# Mutating an antibody Fv against a cubilin CUB domain

The target was a CUB domain of the cubilin homolog from Drosophila melanogaster.

Target sequence: CGQTIIVDETMFDYIQMSRQAARNESCLWVFQAVEPNKRIIFTPTHVKLREDANQQYPTEGDCLNVGVKIYEGTEPQGTPRLKFCRSHPPALISNGQALTVSVPLQLVEEFQGHYMTM

Starting Fv sequence: VH: QVQLVQSGAEVKKPGSSVKVSCKASGYDFDFLLMNWVRQAPGQGLEYLGIIFFVVSITNYNEKFKGRVTITADKSTSTAYMELSSLRSEDTAVYYCARYNEFILSEPKGFDVWGQGTMVTVSS VL: DVVMTQSPLSLPVTLGQPASISCRSSQSLQDSNGSHGLYWFQQRPGQSPRRLIYQNPNGRSGVPDRFSGSGSGTDFTLKISRVEAEDVGVYYCMQRRRMTHTFGQGTKLEIK

Predicted starting complex, target first:
Amino acid sequence: CGQTIIVDETMFDYIQMSRQAARNESCLWVFQAVEPNKRIIFTPTHVKLREDANQQYPTEGDCLNVGVKIYEGTEPQGTPRLKFCRSHPPALISNGQALTVSVPLQLVEEFQGHYMTM
Amino acid sequence: QVQLVQSGAEVKKPGSSVKVSCKASGYDFDFLLMNWVRQAPGQGLEYLGIIFFVVSITNYNEKFKGRVTITADKSTSTAYMELSSLRSEDTAVYYCARYNEFILSEPKGFDVWGQGTMVTVSS
Amino acid sequence: DVVMTQSPLSLPVTLGQPASISCRSSQSLQDSNGSHGLYWFQQRPGQSPRRLIYQNPNGRSGVPDRFSGSGSGTDFTLKISRVEAEDVGVYYCMQRRRMTHTFGQGTKLEIK
């Protein structure tokens, strides 16, 4: 699940993850701007935890390190720029040409966000 | 219940500016993407631009770039559209419309429009 | 910009008869989810526009079943199976797949 999306300067679109069986892996979306001087704006608009995750992690602080992570660049490695699980944050603008969004299937049941370049 | 309420009609002289407000109520403003659209009398709809409220990032129709400024005030849940260097062809009804694309099972984009603000540009 | 072309621009219809409005885009509107970034709006006289169809062919809750959207890629159609007096107004297609978003010219539906 997930995909690499090449984003040209006019694209305005969204990604959507519908329900899947819980499993120990993450869906990855990589957004890569076509132009080297363009940046990615990603705006999460919906996140829903699985019912058992809601019970196990009643607050944002409880699931922050095991939730959704957004990384600079094309790889889900190193220190994430953003972490969340219950309350999706405002939009994130990449420093460079790409962002990677990692959505853990063990916790997250539904996820949606918009993307474009700037 | 979500509502968008716009400021009242305005009469302006050529060369001046107009600032139209659009106040949102009835949902979480932090996730709001607000669009602006206009319609000259007897004409079709024309897109002006969008603002991403939380980060105050805008995208404008190239036709109006340099003359249009879209802003937001989170504390009052209000978006603004300012059009400068007004000409008679800018006479139109100006609308705001929300872009809240996904709430569970039903996408919500362009589902709520303001009532419109008539701007008349004449000498 | 993506050019949206509607036809016809004027549509006189006998009450109770079907109506069909065509919209063509200069580029494919298919999105990454397999839907289409195309909206249909209705504007009744003196009112703000209202959304009828989002991401073609999906209809909004509260829109009568006689309105339906179809088409894919670059060619789209709004159909009204049986025109009623309250359907008088101007109908617009709009693409949201690309910035800047663009509208068709509008189709004025009238009862003759």
């Amino acid at each position: 699940c997930g995909q690499t999306i090449i984003v040209d300067e006019t694209m305005f679109d969204y990604i959507q993850m519908s329900r899947q069986a819980a499993r120990n892996e993450s869906c990855l979306w990589v957004f890569q701007a076509v132009e080297p001087n363009k940046r990615i704006i990603f705006t999460p608009t919906h996140v829903k935890l699985r019912e058992d995750a809601n019970q196990q992690y009643p607050t944002e602080g409880d699931c922050l390190n095991v939730g959704v992570k957004i990384y600079e660049g094309t790889e889900p490695q190193g220190t994430p720029r953003l972490k969340f699980c219950r309350s999706h944050p405002p939009a994130l603008i990449s420093n460079g040409q790409a962002l990677t969004v990692s959505v853990p299937l063990q916790l997250v049941e539904e996820f949606q966000g918009h993307y474009m370049t700037m | 219940q979500v509502q968008l309420v716009q400021s009242g009609a305005e009469v302006k002289k050529p060369g001046s500016s107009v600032k139209v407000s659009c106040k949102a109520s009835g949902y979480d403003f932090d996730f709001l993407l607000m669009n602006w659209v206009r319609q000259a009398p007897g004409q079709g709809l024309e897109y002006l631009g969008i603002i991403f409220f939380v980060v105050s990032i805008t995208n404008y129709n190239e036709k109006f770039k340099g003359r249009v400024t879209i802003t937001a005030d989170k504390s009052t849940s209000t978006a603004y559209m300012e059009l400068s260097s007004l000409r008679s062809e800018d006479t139109a009804v100006y609308y705001c419309a929300r872009y809240n694309e996904f709430i569970l099972s039903e996408p919500k984009g362009f589902d709520v429009w303001g009532q419109g603000t008539m701007v008349t540009v004449s000498s | 910009d993506v050019v949206m072309t509607q036809s016809p621009l004027s549509l006189p219809v006998t009450l109770g008869q079907p109506a069909s409005i065509s919209c063509r885009s200069s580029q494919s509107l298919q999105d990454s989810n397999g839907s289409h970034g195309l909206y249909w709006f209705q504007q009744r006289p003196g009112q703000s526009p209202r959304r009828l169809i989002y991401q073609n062919p999906n209809g909004r809750s509260g829109v009568p079943d006689r309105f339906s959207g179809s088409g894919s890629g670059t060619d789209f159609t709004l159909k009204i199976s049986r025109v009623e007096a309250e359907d008088v107004g101007v109908y617009y297609c709009m693409q949201r797949r690309r910035m800047t978003h663009t509208f068709g010219q509008g189709t004025k539906l009238e009862i003759k």

All structures and binding effects described here were predicted, not measured, and may be mistaken.

## H:Glu101Leu and H:Phe102Leu

The variant with H:Glu101Leu and H:Phe102Leu ranked higher than the start and became the parent sequence. (H: and L: mark the heavy and light chains, each numbered sequentially; target residues have no prefix.)

In CDR-H3, H:Leu101 kept the glutamate's contact with His114 and also reached Thr43. At H:102, phenylalanine had rested against His46 and Gln112, whereas leucine met His88. Neighboring heavy-chain contacts rearranged too, and the gain could not be divided between the mutations.

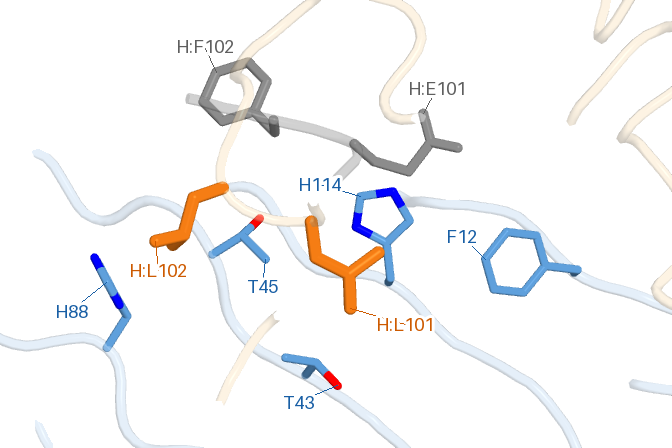
H:Glu101Leu and H:Phe102Leu, with old side chains in gray overlaid on the new pose, new ones in orange, and target residues including Thr43, His88 and His114 in blue. These views use one predicted model apiece and draw its polar contacts as dashes; only those that persist from model to model count as bonds in the text.

## H:Leu101Gln

H:Leu101Gln ranked far lower than the parent sequence and was discarded. Glutamine added a hydrogen bond to His114 but lost Thr43, and the binder shifted, separating H:Phe52 from Ile41 and Ala91. This patch probably suited a nonpolar side chain that could span Thr43 and His114.

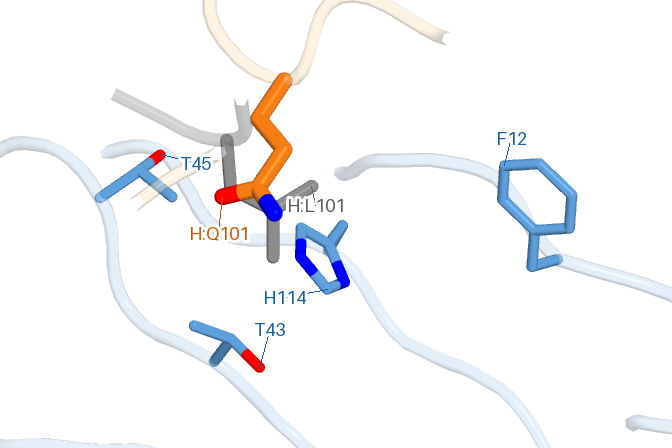
H:Leu101Gln with target Phe12, Thr43, Thr45 and His114.

## H:Lys108Asp

H:Lys108Asp left the rank about unchanged and was not kept. This CDR-H3 lysine had lain against His114, while the shorter aspartate found no lasting partner. Neither the contact nor the positive charge appeared essential in this background.

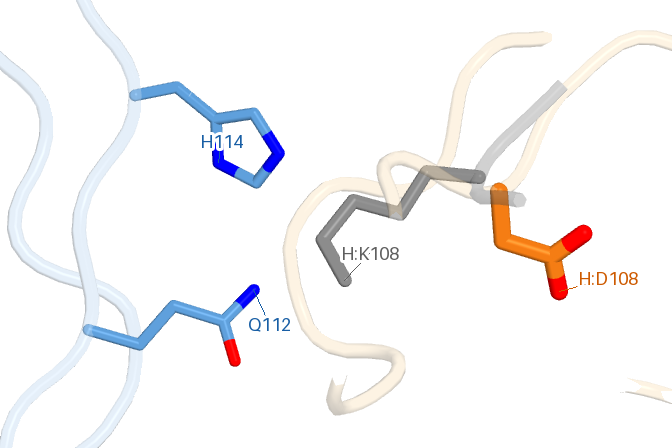
H:Lys108Asp with target Gln112 and His114.

## H:Leu104Trp and L:Ser35Asn

Together, H:Leu104Trp and L:Ser35Asn ranked higher, and both entered the parent sequence. In CDR-H3, leucine had touched only His46. The broad tryptophan ring covered Gln16, His46, Phe111 and Gln112, and its backbone hydrogen-bonded to Gln112. In CDR-L1, asparagine turned serine's glancing contact with Tyr14 into a hydrogen bond. The wider packing, the added bond or both could have helped.

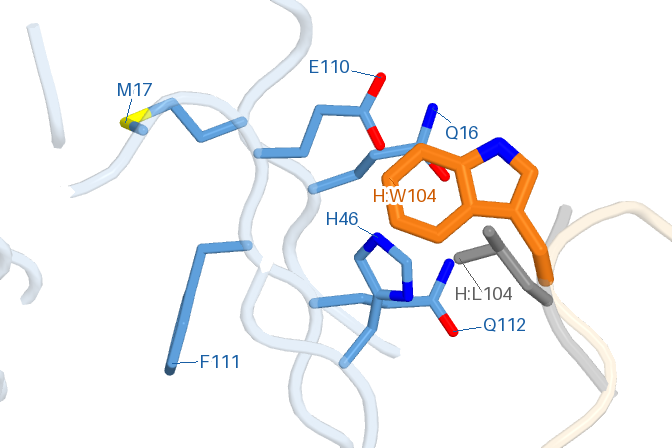
H:Leu104Trp with target residues including Gln16, His46, Phe111 and Gln112.

## H:Phe31Met and H:Trp104Thr

Combining H:Phe31Met with H:Trp104Thr gave a much lower rank, so the parent sequence stood. In CDR-H1, phenylalanine had spanned Thr43, Thr45 and His88, of which methionine retained only Thr43. The small threonine abandoned the tryptophan's patch for Tyr14, contacting it through packing and a backbone hydrogen bond. Lost aromatic coverage was a likely cause, though each site's share was unknown.

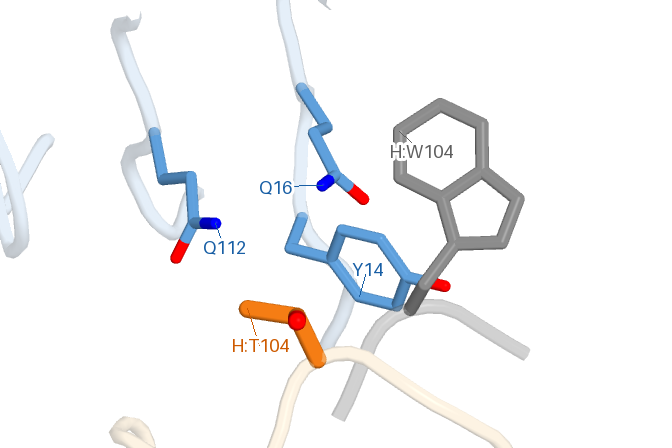
H:Trp104Thr, with the old binder overlaid on the new pose, beside target Tyr14, Gln16 and Gln112.

## L:Asn33Ser

The L:Asn33Ser variant ranked lower and was set aside. This CDR-L1 asparagine had leaned on Tyr14 and hydrogen-bonded to its backbone. Serine bonded to the backbones of Tyr14 and Gln16 but gave up the packing, suggesting that it was too small to fill the site as well.

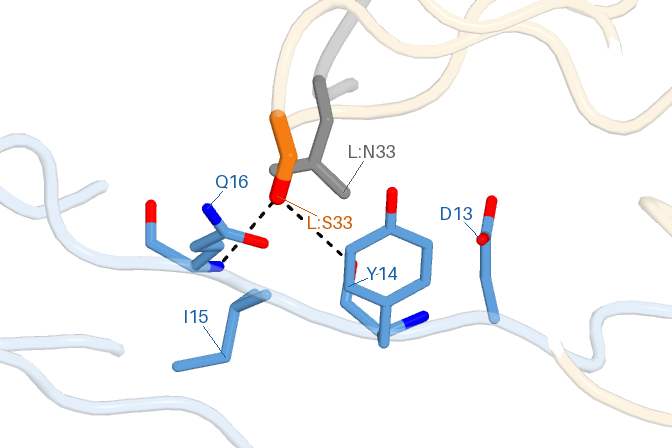
L:Asn33Ser with target Asp13, Tyr14, Ile15 and Gln16.

## H:Ile57Lys

With H:Ile57Lys, the design ranked higher and became the parent sequence. In CDR-H2, lysine preserved isoleucine's contacts with Ile41 and Met118 and added a hydrogen bond to the Thr117 backbone. Its hydrocarbon stem plausibly stood in for isoleucine while its amino group reached a polar partner.

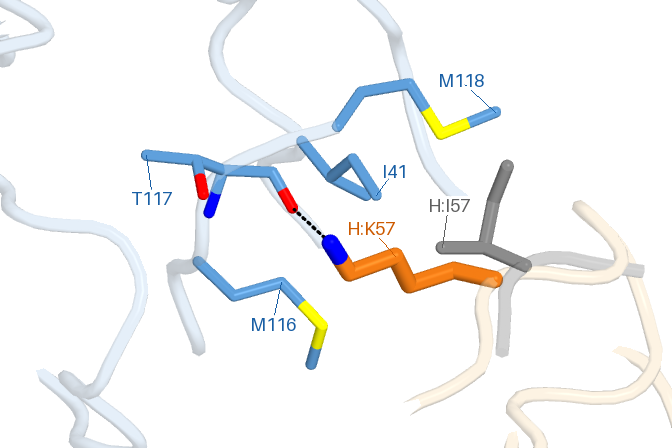
H:Ile57Lys with target Ile41, Met116, Thr117 and Met118.

## L:Pro57Ser

L:Pro57Ser ranked about level with the parent sequence and was not adopted. Neither residue at this CDR-L2 position engaged the target consistently, which probably explained the tolerance.

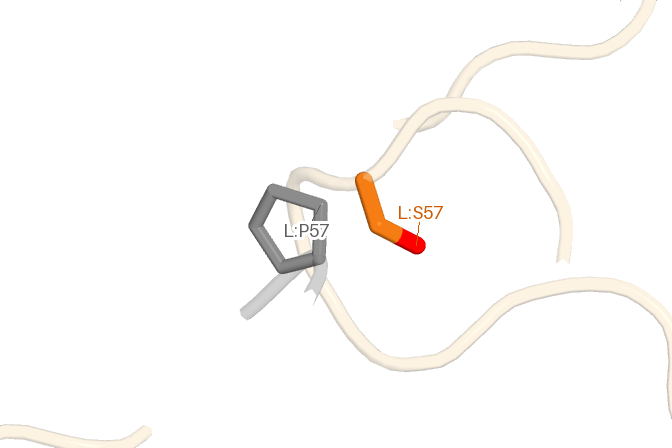
L:Pro57Ser, with no target residue near enough to draw.

## H:Ile103Lys

After H:Ile103Lys, the rank hardly moved, and isoleucine stayed. It had only grazed Gln112, whereas the lysine hydrogen-bonded to that residue through its own backbone. Nearby in CDR-H3, H:Leu101 gained backbone bonds to Thr45 and Gln112, and H:Trp104 switched its bond from Gln112 to Gln16. The contacts did not explain why these additions brought no benefit.

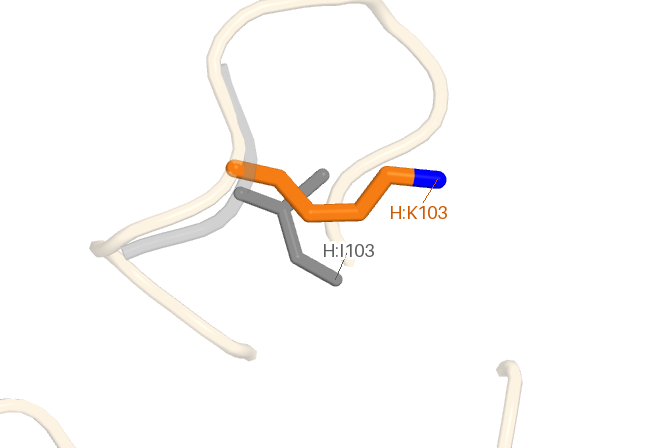
H:Ile103Lys, with no target residue within drawing range.

## L:Arg97Lys

L:Arg97Lys made little difference to the rank and was not retained. In CDR-L3, arginine's salt bridge with Asp13 gave way to faint contacts with Thr10 and Phe12. The bridge seemed dispensable, perhaps because pairing charges also means stripping water from them.

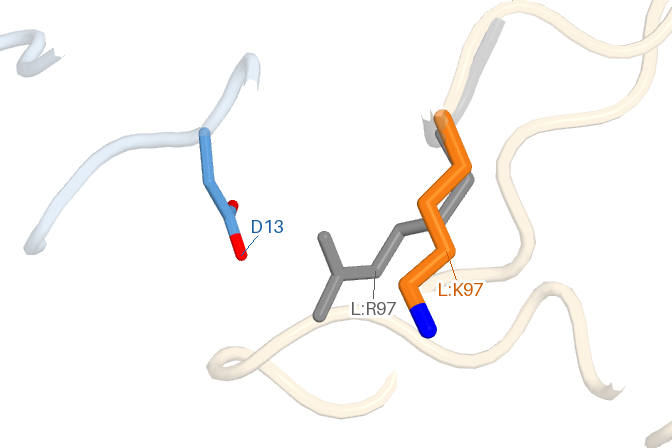
L:Arg97Lys with target Asp13.

## H:Glu106Gly and L:Asn33Ser

The pair H:Glu106Gly and L:Asn33Ser ranked lower and was dropped. Glycine removed a marginal Tyr14 contact and may have loosened CDR-H3. This time serine lay against Tyr14 but lacked asparagine's bonds to the Tyr14 and Gln16 backbones. Serine had already lowered the rank alone, so it may have been responsible here too.

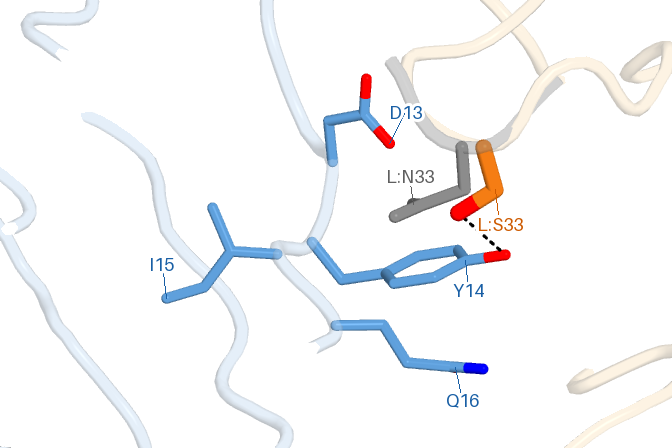
L:Asn33Ser beside the target stretch from Asp13 to Gln16.

## H:Trp104Leu and L:Asn33Glu

A variant carrying H:Trp104Leu and L:Asn33Glu ranked far lower, and neither mutation was kept. Leucine held His46 and the backbone bond to Gln112 but lost the packing against Gln16, Phe111 and Gln112. Glutamate merely skimmed Tyr14, Ile15 and Gln16; unlike asparagine, its charged side chain cannot donate a hydrogen bond. Both losses could have contributed.

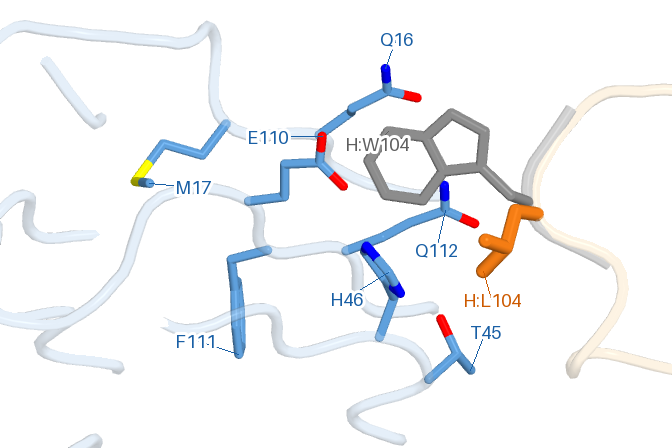
H:Trp104Leu with target residues including Gln16, His46, Phe111 and Gln112.

## L:Gly37Arg and L:Met99Leu

L:Gly37Arg with L:Met99Leu ranked about the same, leaving the parent sequence in place. Where glycine in CDR-L1 had no stable contact, arginine formed a salt bridge with Asp13 and touched Tyr14. In CDR-L3, leucine kept methionine's Phe12 contact and backbone-to-backbone bond with Thr10, and added packing against Thr10. However, L:His101 lost Phe12, so gains and losses may have canceled.

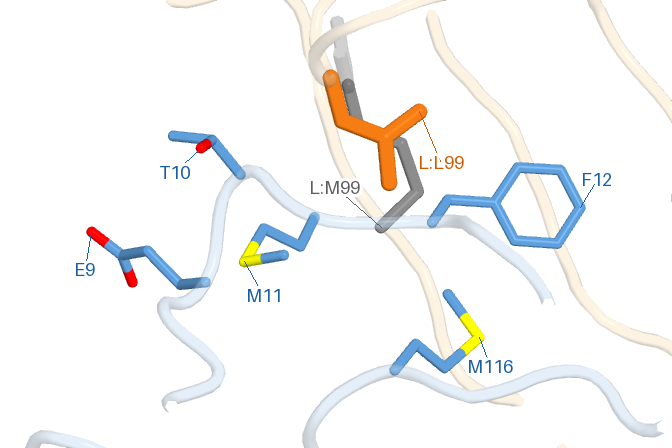
L:Met99Leu with target residues including Thr10, Met11 and Phe12.

## H:Phe31Leu and L:Arg97Phe

With H:Phe31Leu and L:Arg97Phe, the design ranked much lower and was rejected. H:Phe31 had covered Thr43, Thr45, His88 and Pro90, but leucine only brushed Thr43 and His88. L:Phe97 lost the Asp13 salt bridge and scarcely reached Phe12. Since L:Arg97Lys had shed that bridge harmlessly, the missing H:31 ring was a plausible cause, although neither mutation was tested alone.

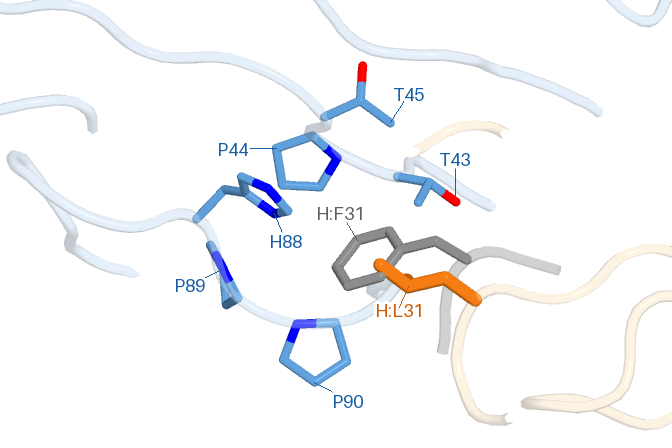
H:Phe31Leu with target residues including Thr43, Thr45, His88 and Pro90.

## L:Asn33Val

L:Asn33Val roughly tied with the parent sequence and was not carried forward. Valine lost asparagine's hydrogen bonds to the target backbone but nestled against both Tyr14 and Gln16. Its branched, nonpolar surface may have compensated in a way that serine could not.

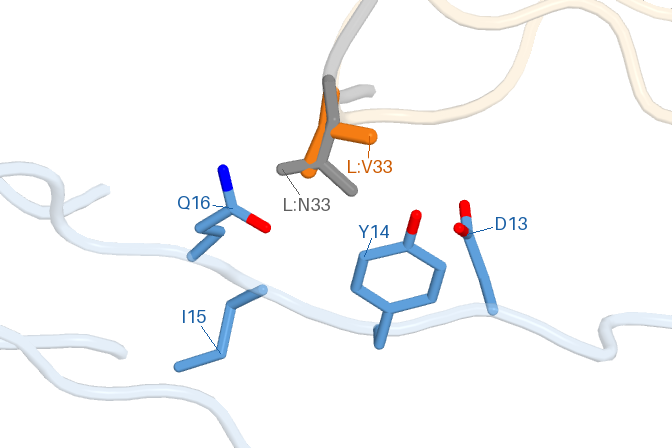
L:Asn33Val with target Asp13, Tyr14, Ile15 and Gln16.

## The resulting design

The best design ranked far higher than the start and had a confidently predicted interface. It carried H:Ile57Lys, H:Glu101Leu, H:Phe102Leu, H:Leu104Trp and L:Ser35Asn.

Final Fv sequence: VH: QVQLVQSGAEVKKPGSSVKVSCKASGYDFDFLLMNWVRQAPGQGLEYLGIIFFVVSKTNYNEKFKGRVTITADKSTSTAYMELSSLRSEDTAVYYCARYNLLIWSEPKGFDVWGQGTMVTVSS VL: DVVMTQSPLSLPVTLGQPASISCRSSQSLQDSNGNHGLYWFQQRPGQSPRRLIYQNPNGRSGVPDRFSGSGSGTDFTLKISRVEAEDVGVYYCMQRRRMTHTFGQGTKLEIK

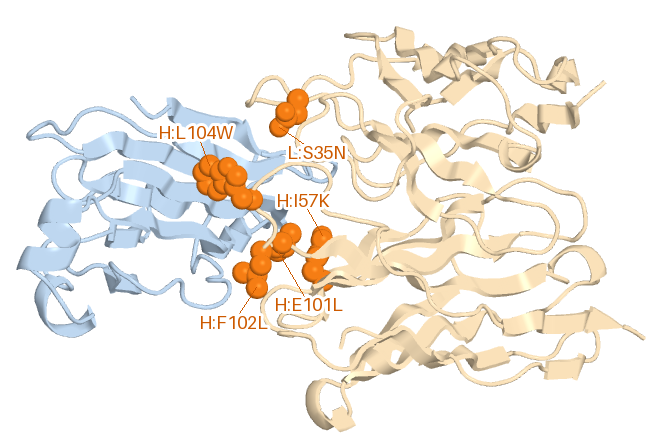
The final complex, with the target in pale blue, the binder in pale orange and the mutated side chains as orange spheres.

The predictions favored broad heavy-chain packing across the target's strands. The best design placed tryptophan at H:104 over Gln16, His46, Phe111 and Gln112, phenylalanine at H:31 over Thr43, Thr45, His88 and Pro90, and leucine at H:102 against Thr45, though all three were varied only in pairs. Single mutations supported nonpolar leucine at H:101, between Thr43 and His114, and lysine at H:57, combining packing with a bond to Thr117.

The light chain held the stretch from Asp8 to Gln16, partly through the untested L:Ser32 and L:Arg98. Around Tyr14, the predictions favored asparagine or valine at L:33 and possibly asparagine at L:35. They disfavored glutamine at H:101, serine at L:33 and the pairs that removed an aromatic ring from H:31 or H:104. Extra hydrogen bonds or salt bridges did not reliably improve predicted binding, especially when packing was lost in exchange.